Q: The target is an eCIS core domain-containing protein from Chloroflexota.

Target sequence: MEAHMSKPVQVAEETAEILSRWYGPDLPRRVVVVRGSIVGWLFGLTGQAAVTINGKVHLTPRANDLESKSGIVLLGHELFHVVQQNEMGWAPFIARYVIHWRPTHISDGKRHPMERPAYDRGEEIRASLG

Starting minibinder: SLYELGEKLADDMLDAMQAAEAYYNAVADGDSSPEEVARLKAALDAAIQNVKDRAKELKKESGDDYLPLLGLDN

Predicted starting complex, target first:
């Protein structure tokens, strides 16, 4: 029986080209995206579609196909967090996230100051896809 | 400080993720001895407890319960 290992997800060239309009040509093609990781499985139990940990995007079972409109928007949201984490570092990113986090953000995540710009980016991308 | 506790939480999170991957891969792969699987489970449980303990420190400092953010409520 094959071990339950995380599997890299190849971001399709079409998706990478769309996201390059926002992130430049390199990031959408260089980002590490995985499915089936233990991390992704655990965060899927909390209802999340993806989580970005130390610059790596873990898709949960709830994530749609990355070539779908919603998948492109989701990846665009997560790439914003990749940029944040690459610029700040993982531990400073979490420290700042915690400082601003309030329990009300569980149901209203876009009010979190570090989430708002990622959600705004996702909506810009969604609008561009018509 | 709250900032310092947040940085420690970030480290605790990575440790727990590594322990989870080690444990679940050993279980799935089937080549590890029962003794090794038990050791990895204990390490995972300890790493999860460290995250929970850090969330308690954060709660004392900030007043907020971080277990829901981490998916560890209950």
């Amino acid at each position: 029986m094959e071990a339950h290992m995380s599997k890299p997800v190849q971001v399709a060239e079409e998706t990478a080209e769309i996201l390059s309009r926002w992130y430049g040509p390199d990031l959408p093609r260089r980002v590490v995206v995985v499915r089936g990781s233990i991390v992704g499985w655990l965060f899927g139990l909390t209802g999340q579609a993806a989580v970005t940990i130390n610059g790596k995007v873990h898709l949960t079972p709830r994530a749609n196909d990355l070539e779908s409109k919603s998948g492109i928007v989701l990846l665009g949201h997560e790439l914003f967090h990749v940029v944040q984490q690459n610029e700040m570092g993982w531990a400073p990113f979490i420290a700042r996230y915690v400082i601003h986090w309030r329990p009300t953000h569980i149901s209203d995540g876009k009010r979190h100051p570090m989430e708002r710009p990622a959600y705004d980016r996702g909506e810009e991308i969604r609008a561009s896809l018509g | 400080s709250l900032y310092e506790l947040g940085e420690k939480l970030a480290d605790d999170m990575l440790d727990a993720m590594q322990a989870a991957e080690a444990y679940y891969n050993a279980v799935a792969d089937g080549d590890s001895s029962p003794e090794e699987v038990a050791r990895l489970k204990a390490a995972l449980d300890a790493a999860i407890q460290n995250v929970k303990d850090r969330a308690k420190e954060l709660k004392k400092e900030s007043g907020d319960d971080y277990l829901p953010l981490l998916g560890l409520d209950n």

A: Every structure and outcome here is a computed prediction, with nothing measured in a lab.

Q: What does the first trial, binder alanine 10 to isoleucine, do?

A: It is predicted to impair binding severely. Ala10, in the binder's first helix, rests against target Trp90, Ala91 and Ile94, and its backbone hydrogen-bonds to Trp90. The variant cannot be placed reliably, so crowding by the branched side chain is only an inference. The starting design remains the template, the best so far and the basis for the next mutation.

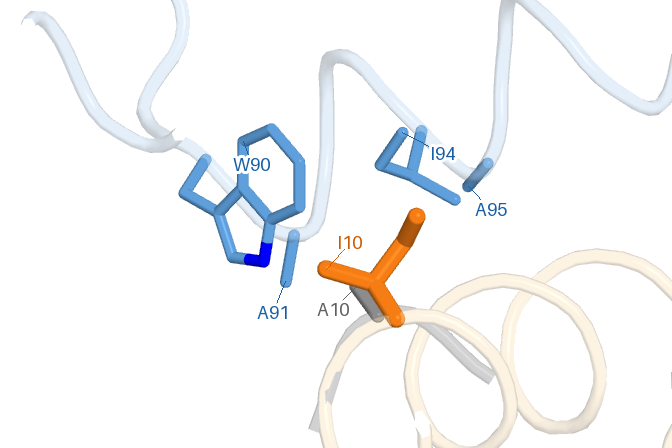
Alanine 10 to isoleucine, overlaid on the earlier pose, with the old side chain gray, the new one orange, and target Trp90, Ala91, Ile94 and Ala95 blue. Dashes in these pictures mark polar contacts in a single prediction; the text follows the consensus of the predictions, so the two can differ.

Q: And alanine 10 to leucine?

A: Predicted binding is again greatly reduced, with no dependable bound arrangement. Leucine branches farther from the backbone than isoleucine, which suggests that the trouble is bulk, wherever the branch lies.

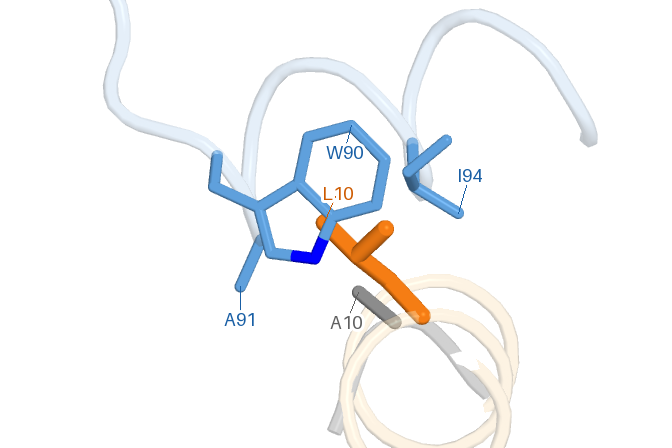
Alanine 10 to leucine, overlaid on the earlier pose beside target Trp90, Ala91 and Ile94.

Q: What about tyrosine 66 to leucine?

A: This is expected to hurt badly. Tyr66, in the binder's third helix, lies against target Val98 and Trp101 and hydrogen-bonds to the Val98 backbone. The variant's position is uncertain, but leucine has neither the ring nor the hydroxyl, and either loss could matter.

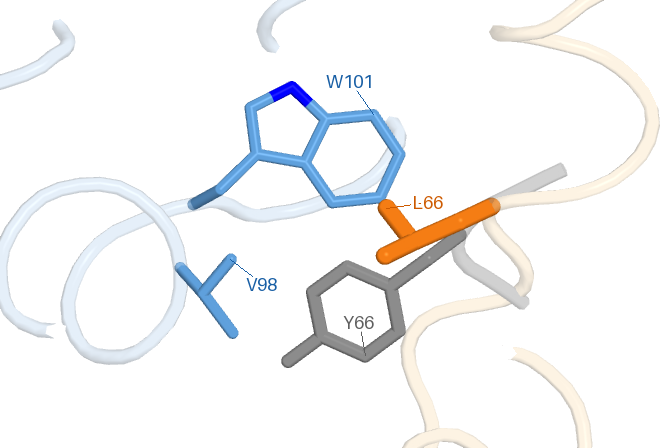
Tyrosine 66 to leucine, overlaid on the earlier pose beside target Val98 and Trp101.

Q: How does methionine 17 to glutamine fare?

A: It is predicted to improve binding. Met17, in the first helix, touches target Val39 and Ile53. Glutamine keeps those contacts and adds a hydrogen bond to target His58, so an amide of similar length seems to suit this partly polar spot. This variant becomes the template.

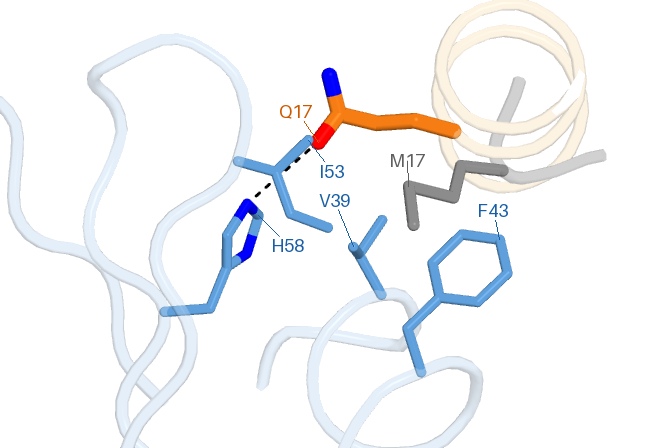
Methionine 17 to glutamine, with target Val39, Phe43, Ile53 and His58.

Q: On that template, what does alanine 10 to tryptophan do?

A: The variant is predicted to bind far more weakly, and it has no trustworthy placement. The large indole probably cannot fit where alanine's methyl meets target Trp90, Ala91 and Ile94.

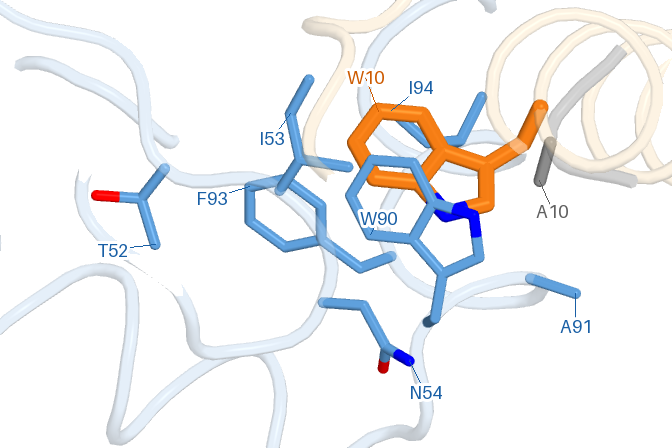
Alanine 10 to tryptophan, overlaid on the earlier pose near target Ile53, Asn54, Trp90, Phe93 and Ile94.

Q: And alanine 10 to isoleucine, now with Gln17 in the binder?

A: It is still predicted to be very harmful, again without a reliable complex. Whatever Gln17 contributes does not make up for it.

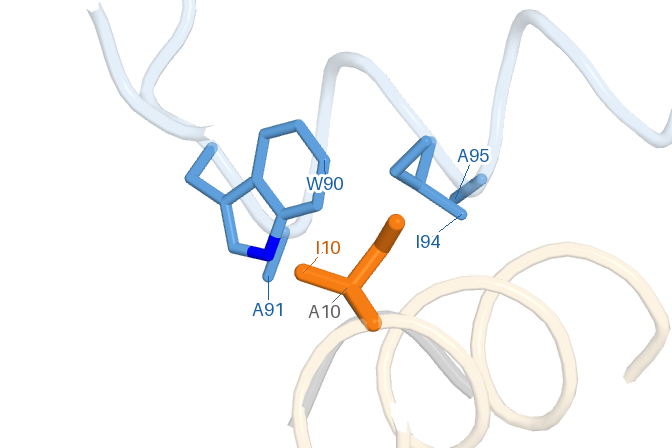
Alanine 10 to isoleucine, overlaid on the earlier pose beside target Trp90, Ala91, Ile94 and Ala95.

Q: What happens with leucine 69 to isoleucine?

A: Predicted binding is sharply reduced. Both side chains, on the third helix, touch target Tyr97 and Trp101, so the local contacts don't explain it. Elsewhere, binder Gln17 parts from target Val39, and binder Ile48 from target Leu42. Branching nearer the backbone may shift how the binder sits.

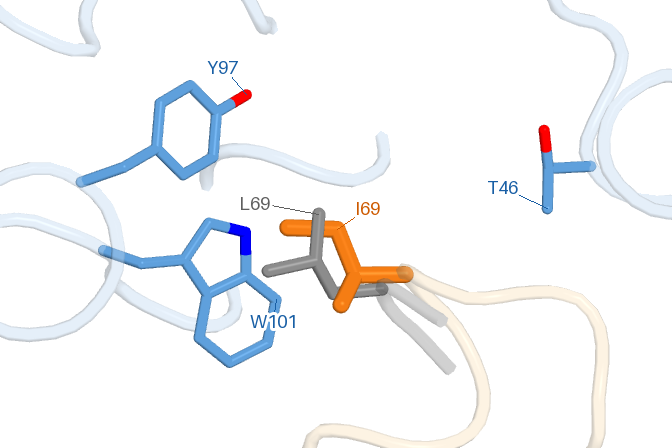
Leucine 69 to isoleucine, with target Thr46, Tyr97 and Trp101.

Q: What about leucine 9 to arginine?

A: That is expected to hurt a great deal. Leu9, in the first helix, makes a hydrophobic contact with target Ile94. No convincing complex emerges with arginine, whose charge is plausibly costly against this nonpolar surface.

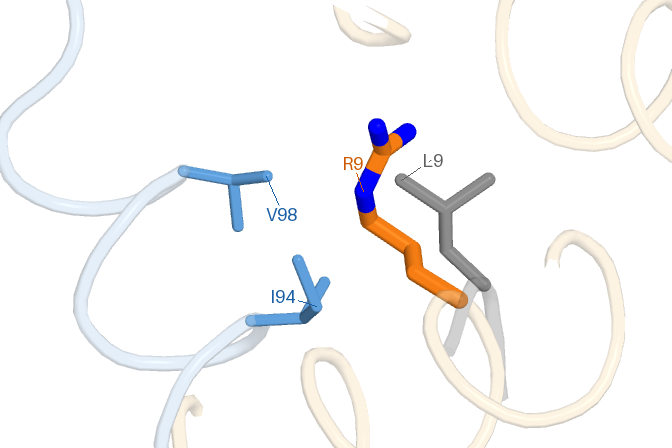
Leucine 9 to arginine, overlaid on the earlier pose beside target Ile94 and Val98.

Q: And alanine 10 to phenylalanine?

A: It is predicted to impair binding heavily, leaving the binder's placement unresolved. Aliphatic and aromatic replacements fare alike, which suggests that the helix lies too close to target Trp90, Ala91 and Ile94 for a large side chain.

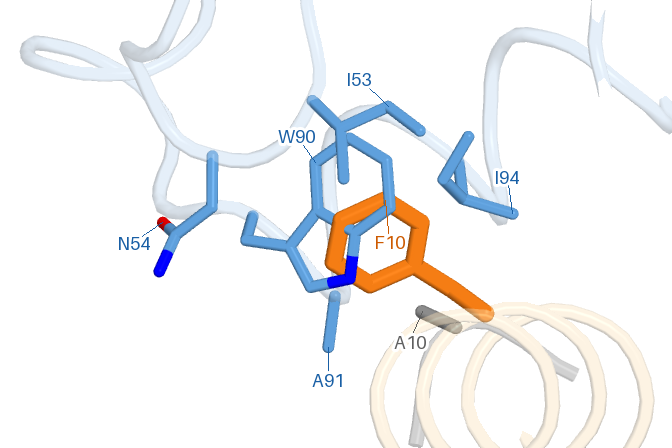
Alanine 10 to phenylalanine, overlaid on the earlier pose near target Ile53, Asn54, Trp90, Ala91 and Ile94.

Q: What comes of aspartate 64 to arginine?

A: This variant is predicted to bind more tightly. Asp64, in the loop before the third helix, touches only target Pro103. Arginine keeps that contact, lies along target Arg102 and hydrogen-bonds to the backbone of target Ile99 and Trp101. Its long reach to those backbone oxygens apparently outweighs both the nearby positive charge of Arg102 and a lost contact between binder Ile48 and target Leu42. Arg64 joins Gln17 in the template.

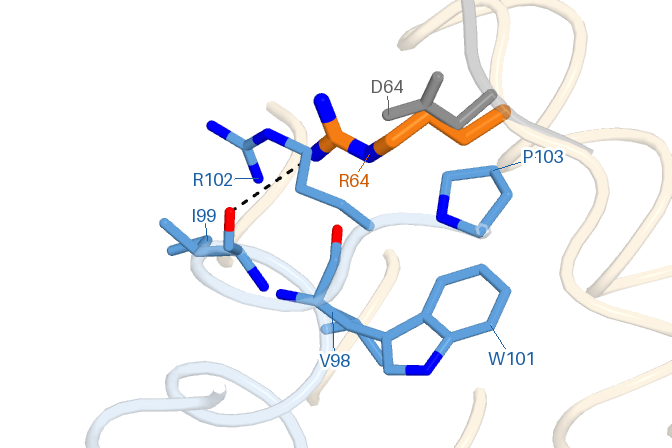
Aspartate 64 to arginine, with target Val98, Ile99, Trp101, Arg102 and Pro103.

Q: How does leucine 69 to tyrosine turn out?

A: Predicted binding is much reduced. Binder Leu69 sits against target Tyr97 and Trp101, whereas the tyrosine variant finds no reliable position. A longer, rigid ring may fit poorly against those aromatics.

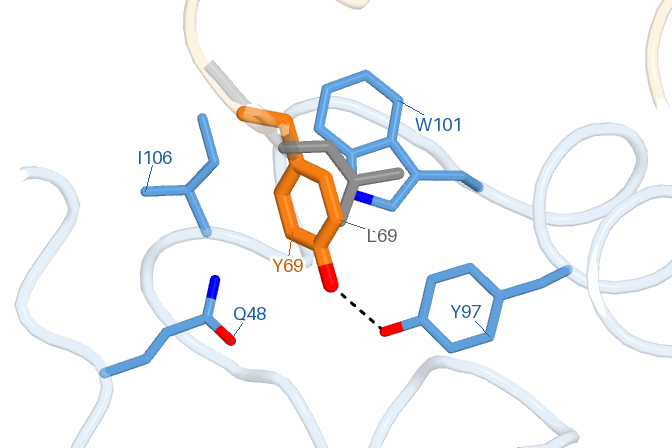
Leucine 69 to tyrosine, with target Gln48, Tyr97, Trp101 and Ile106.

Q: And glycine 6 to tyrosine?

A: It is predicted to be very harmful. Gly6, in the first helix, only grazes target Ile94, Ala95 and Val98, while tyrosine presses against Ala95, Val98 and Ile99. But binder Leu2 loses target Ile99, binder Ala10 stops packing against target Trp90, and binder Leu9 moves from target Ile94 to Val98. The ring seems to gain its contacts by levering the helix out of place.

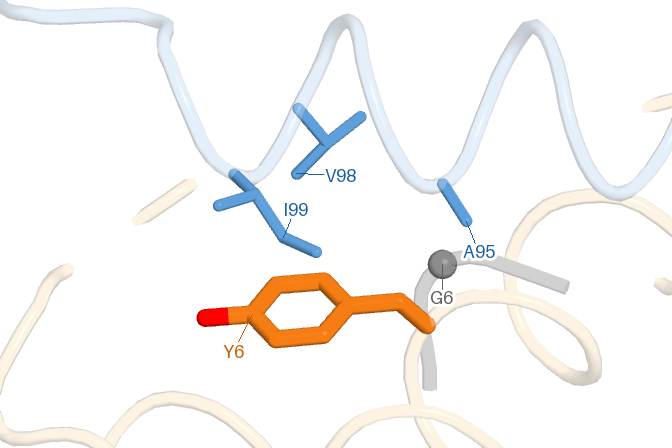
Glycine 6 to tyrosine, with target Ala95, Val98 and Ile99.

Q: What about tyrosine 24 to glutamate together with leucine 70 to methionine?

A: The pair is expected to help. Tyr24, in the first helix, touches target Ala3, His4 and Ile38. Glutamate instead meets Ser6, Ser37 and Ile38, and hydrogen-bonds to the Ile38 backbone. In the third helix, Leu70 scarcely reaches target Phe43, whereas the longer, flexible methionine settles against it. The backbone of binder Leu69 also gains a hydrogen bond to target Gln48. Neither mutation is tested alone, so the credit can't be divided, and both enter the template.

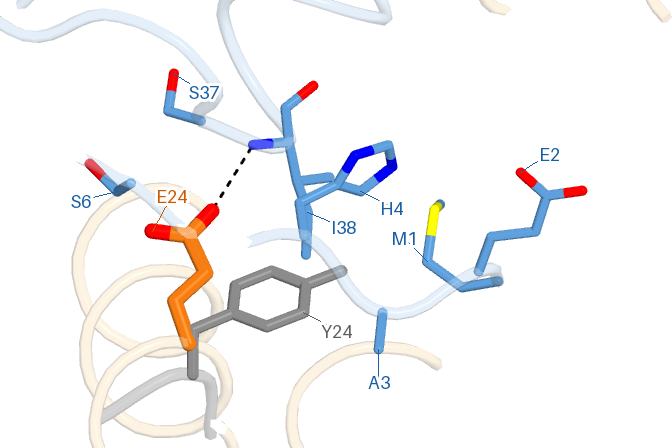
Tyrosine 24 to glutamate, with target residues including Ala3, His4, Ser6, Ser37 and Ile38.

Q: And tyrosine 3 to glutamate with glutamine 17 to methionine?

A: Together they are predicted to impair binding. Tyr3, early in the first helix, covers target Ala95 and Ile99, which glutamate hardly touches. Methionine keeps Gln17's packing against target Ile53 and His58 but drops the His58 hydrogen bond. The bond from binder Leu69 to target Gln48 goes too. The earlier trial at position 17 suggests that methionine bears some of the cost, though glutamate's share is unknown. Neither is kept.

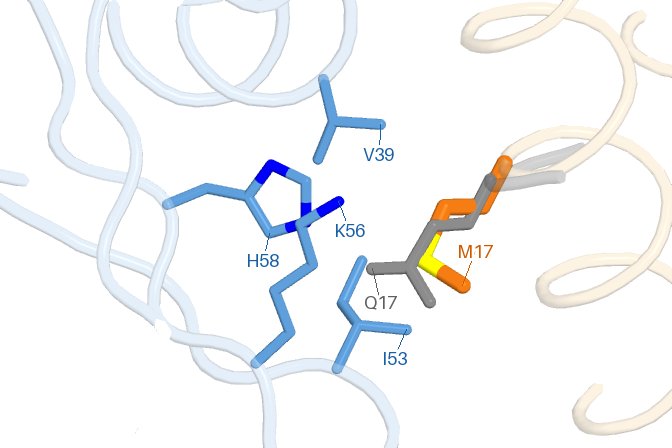
Glutamine 17 to methionine, with target Val39, Ile53, Lys56 and His58.

Q: What does leucine 69 to arginine do?

A: Predicted binding is essentially unchanged. Arginine retains the contact with target Trp101 and the backbone bond to target Gln48. It trades packing against Tyr97 for hydrogen bonds to Tyr97 and Gln48 and a salt bridge with target Glu115. These polar gains may just repay the loss of hydrophobic contact. The template keeps Leu69.

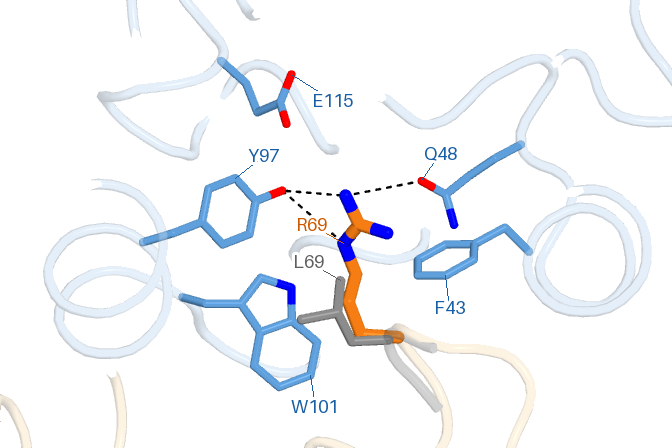
Leucine 69 to arginine, with target Phe43, Gln48, Tyr97, Trp101 and Glu115.

Q: How about glutamate 7 to valine?

A: It is predicted to be harmless, with no clear gain. Either residue touches target Ala91 from the first helix, so the charge seems unimportant there. Glu7 stays.

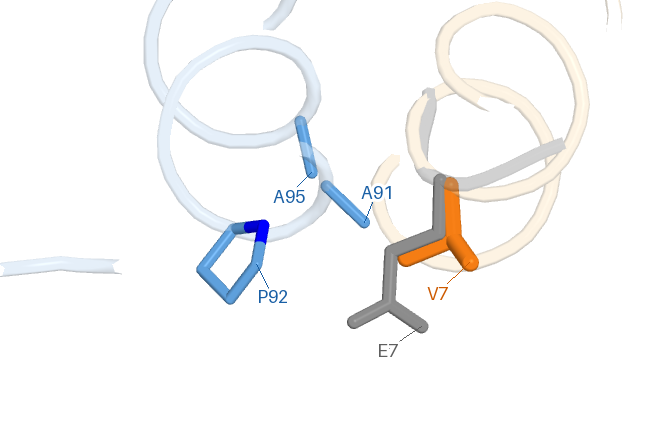
Glutamate 7 to valine, with target Ala91, Pro92 and Ala95.

Q: And glutamate 21 to glycine?

A: Predicted binding stays about the same. Glu21, in the first helix, forms a salt bridge with target Lys56, while glycine makes no lasting contact. The bridge may be worth little because water competes for both charges. The template is unchanged.

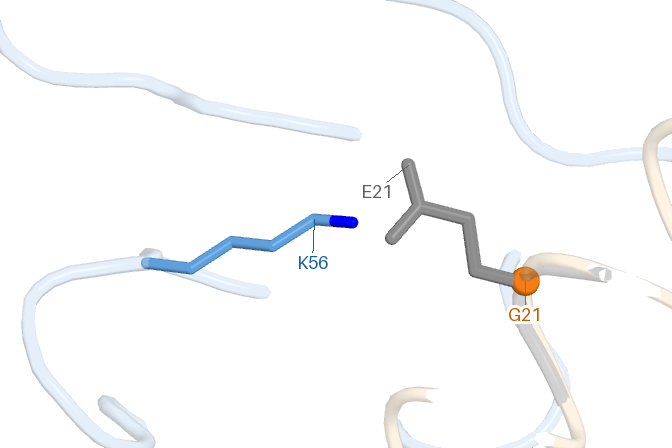
Glutamate 21 to glycine, with target Lys56.

Q: Which design is best overall?

A: It carries methionine 17 to glutamine, tyrosine 24 to glutamate, aspartate 64 to arginine and leucine 70 to methionine, and is predicted to bind far more tightly than the start, in a confidently modelled complex.

Its sequence: SLYELGEKLADDMLDAQQAAEAYENAVADGDSSPEEVARLKAALDAAIQNVKDRAKELKKESGRDYLPLMGLDN

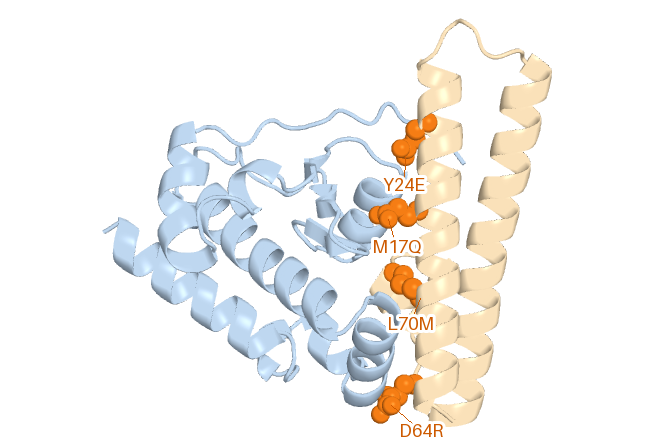
The whole final complex, with the target pale blue, the binder pale orange and the side chains that differ from the start as orange spheres.

Q: So what does this target want from a binder?

A: The predictions favor a first helix lying close against the target's hydrophobic stretch from Trp90 to Ile99. That means small residues at binder positions 6 and 10, surrounded by packing from Leu2, Tyr3, Leu9, Met13 and Leu14. On the third helix, they favor Tyr66 against target Val98 and Trp101, and leucine or a flexible arginine at 69.

Around that core, they favor side chains that reach hydrogen-bond partners: Gln17 to target His58, and Arg64 to the target backbone at Ile99 and Trp101. Glu24 by target Ile38 and Met70 on target Phe43 are supported only as a pair. Binder positions 7 and 21 tolerate the changes tried.

The changes to avoid, all expected to hurt, are bulk at 6 or 10, arginine at 9, leucine at 66, and isoleucine or tyrosine at 69.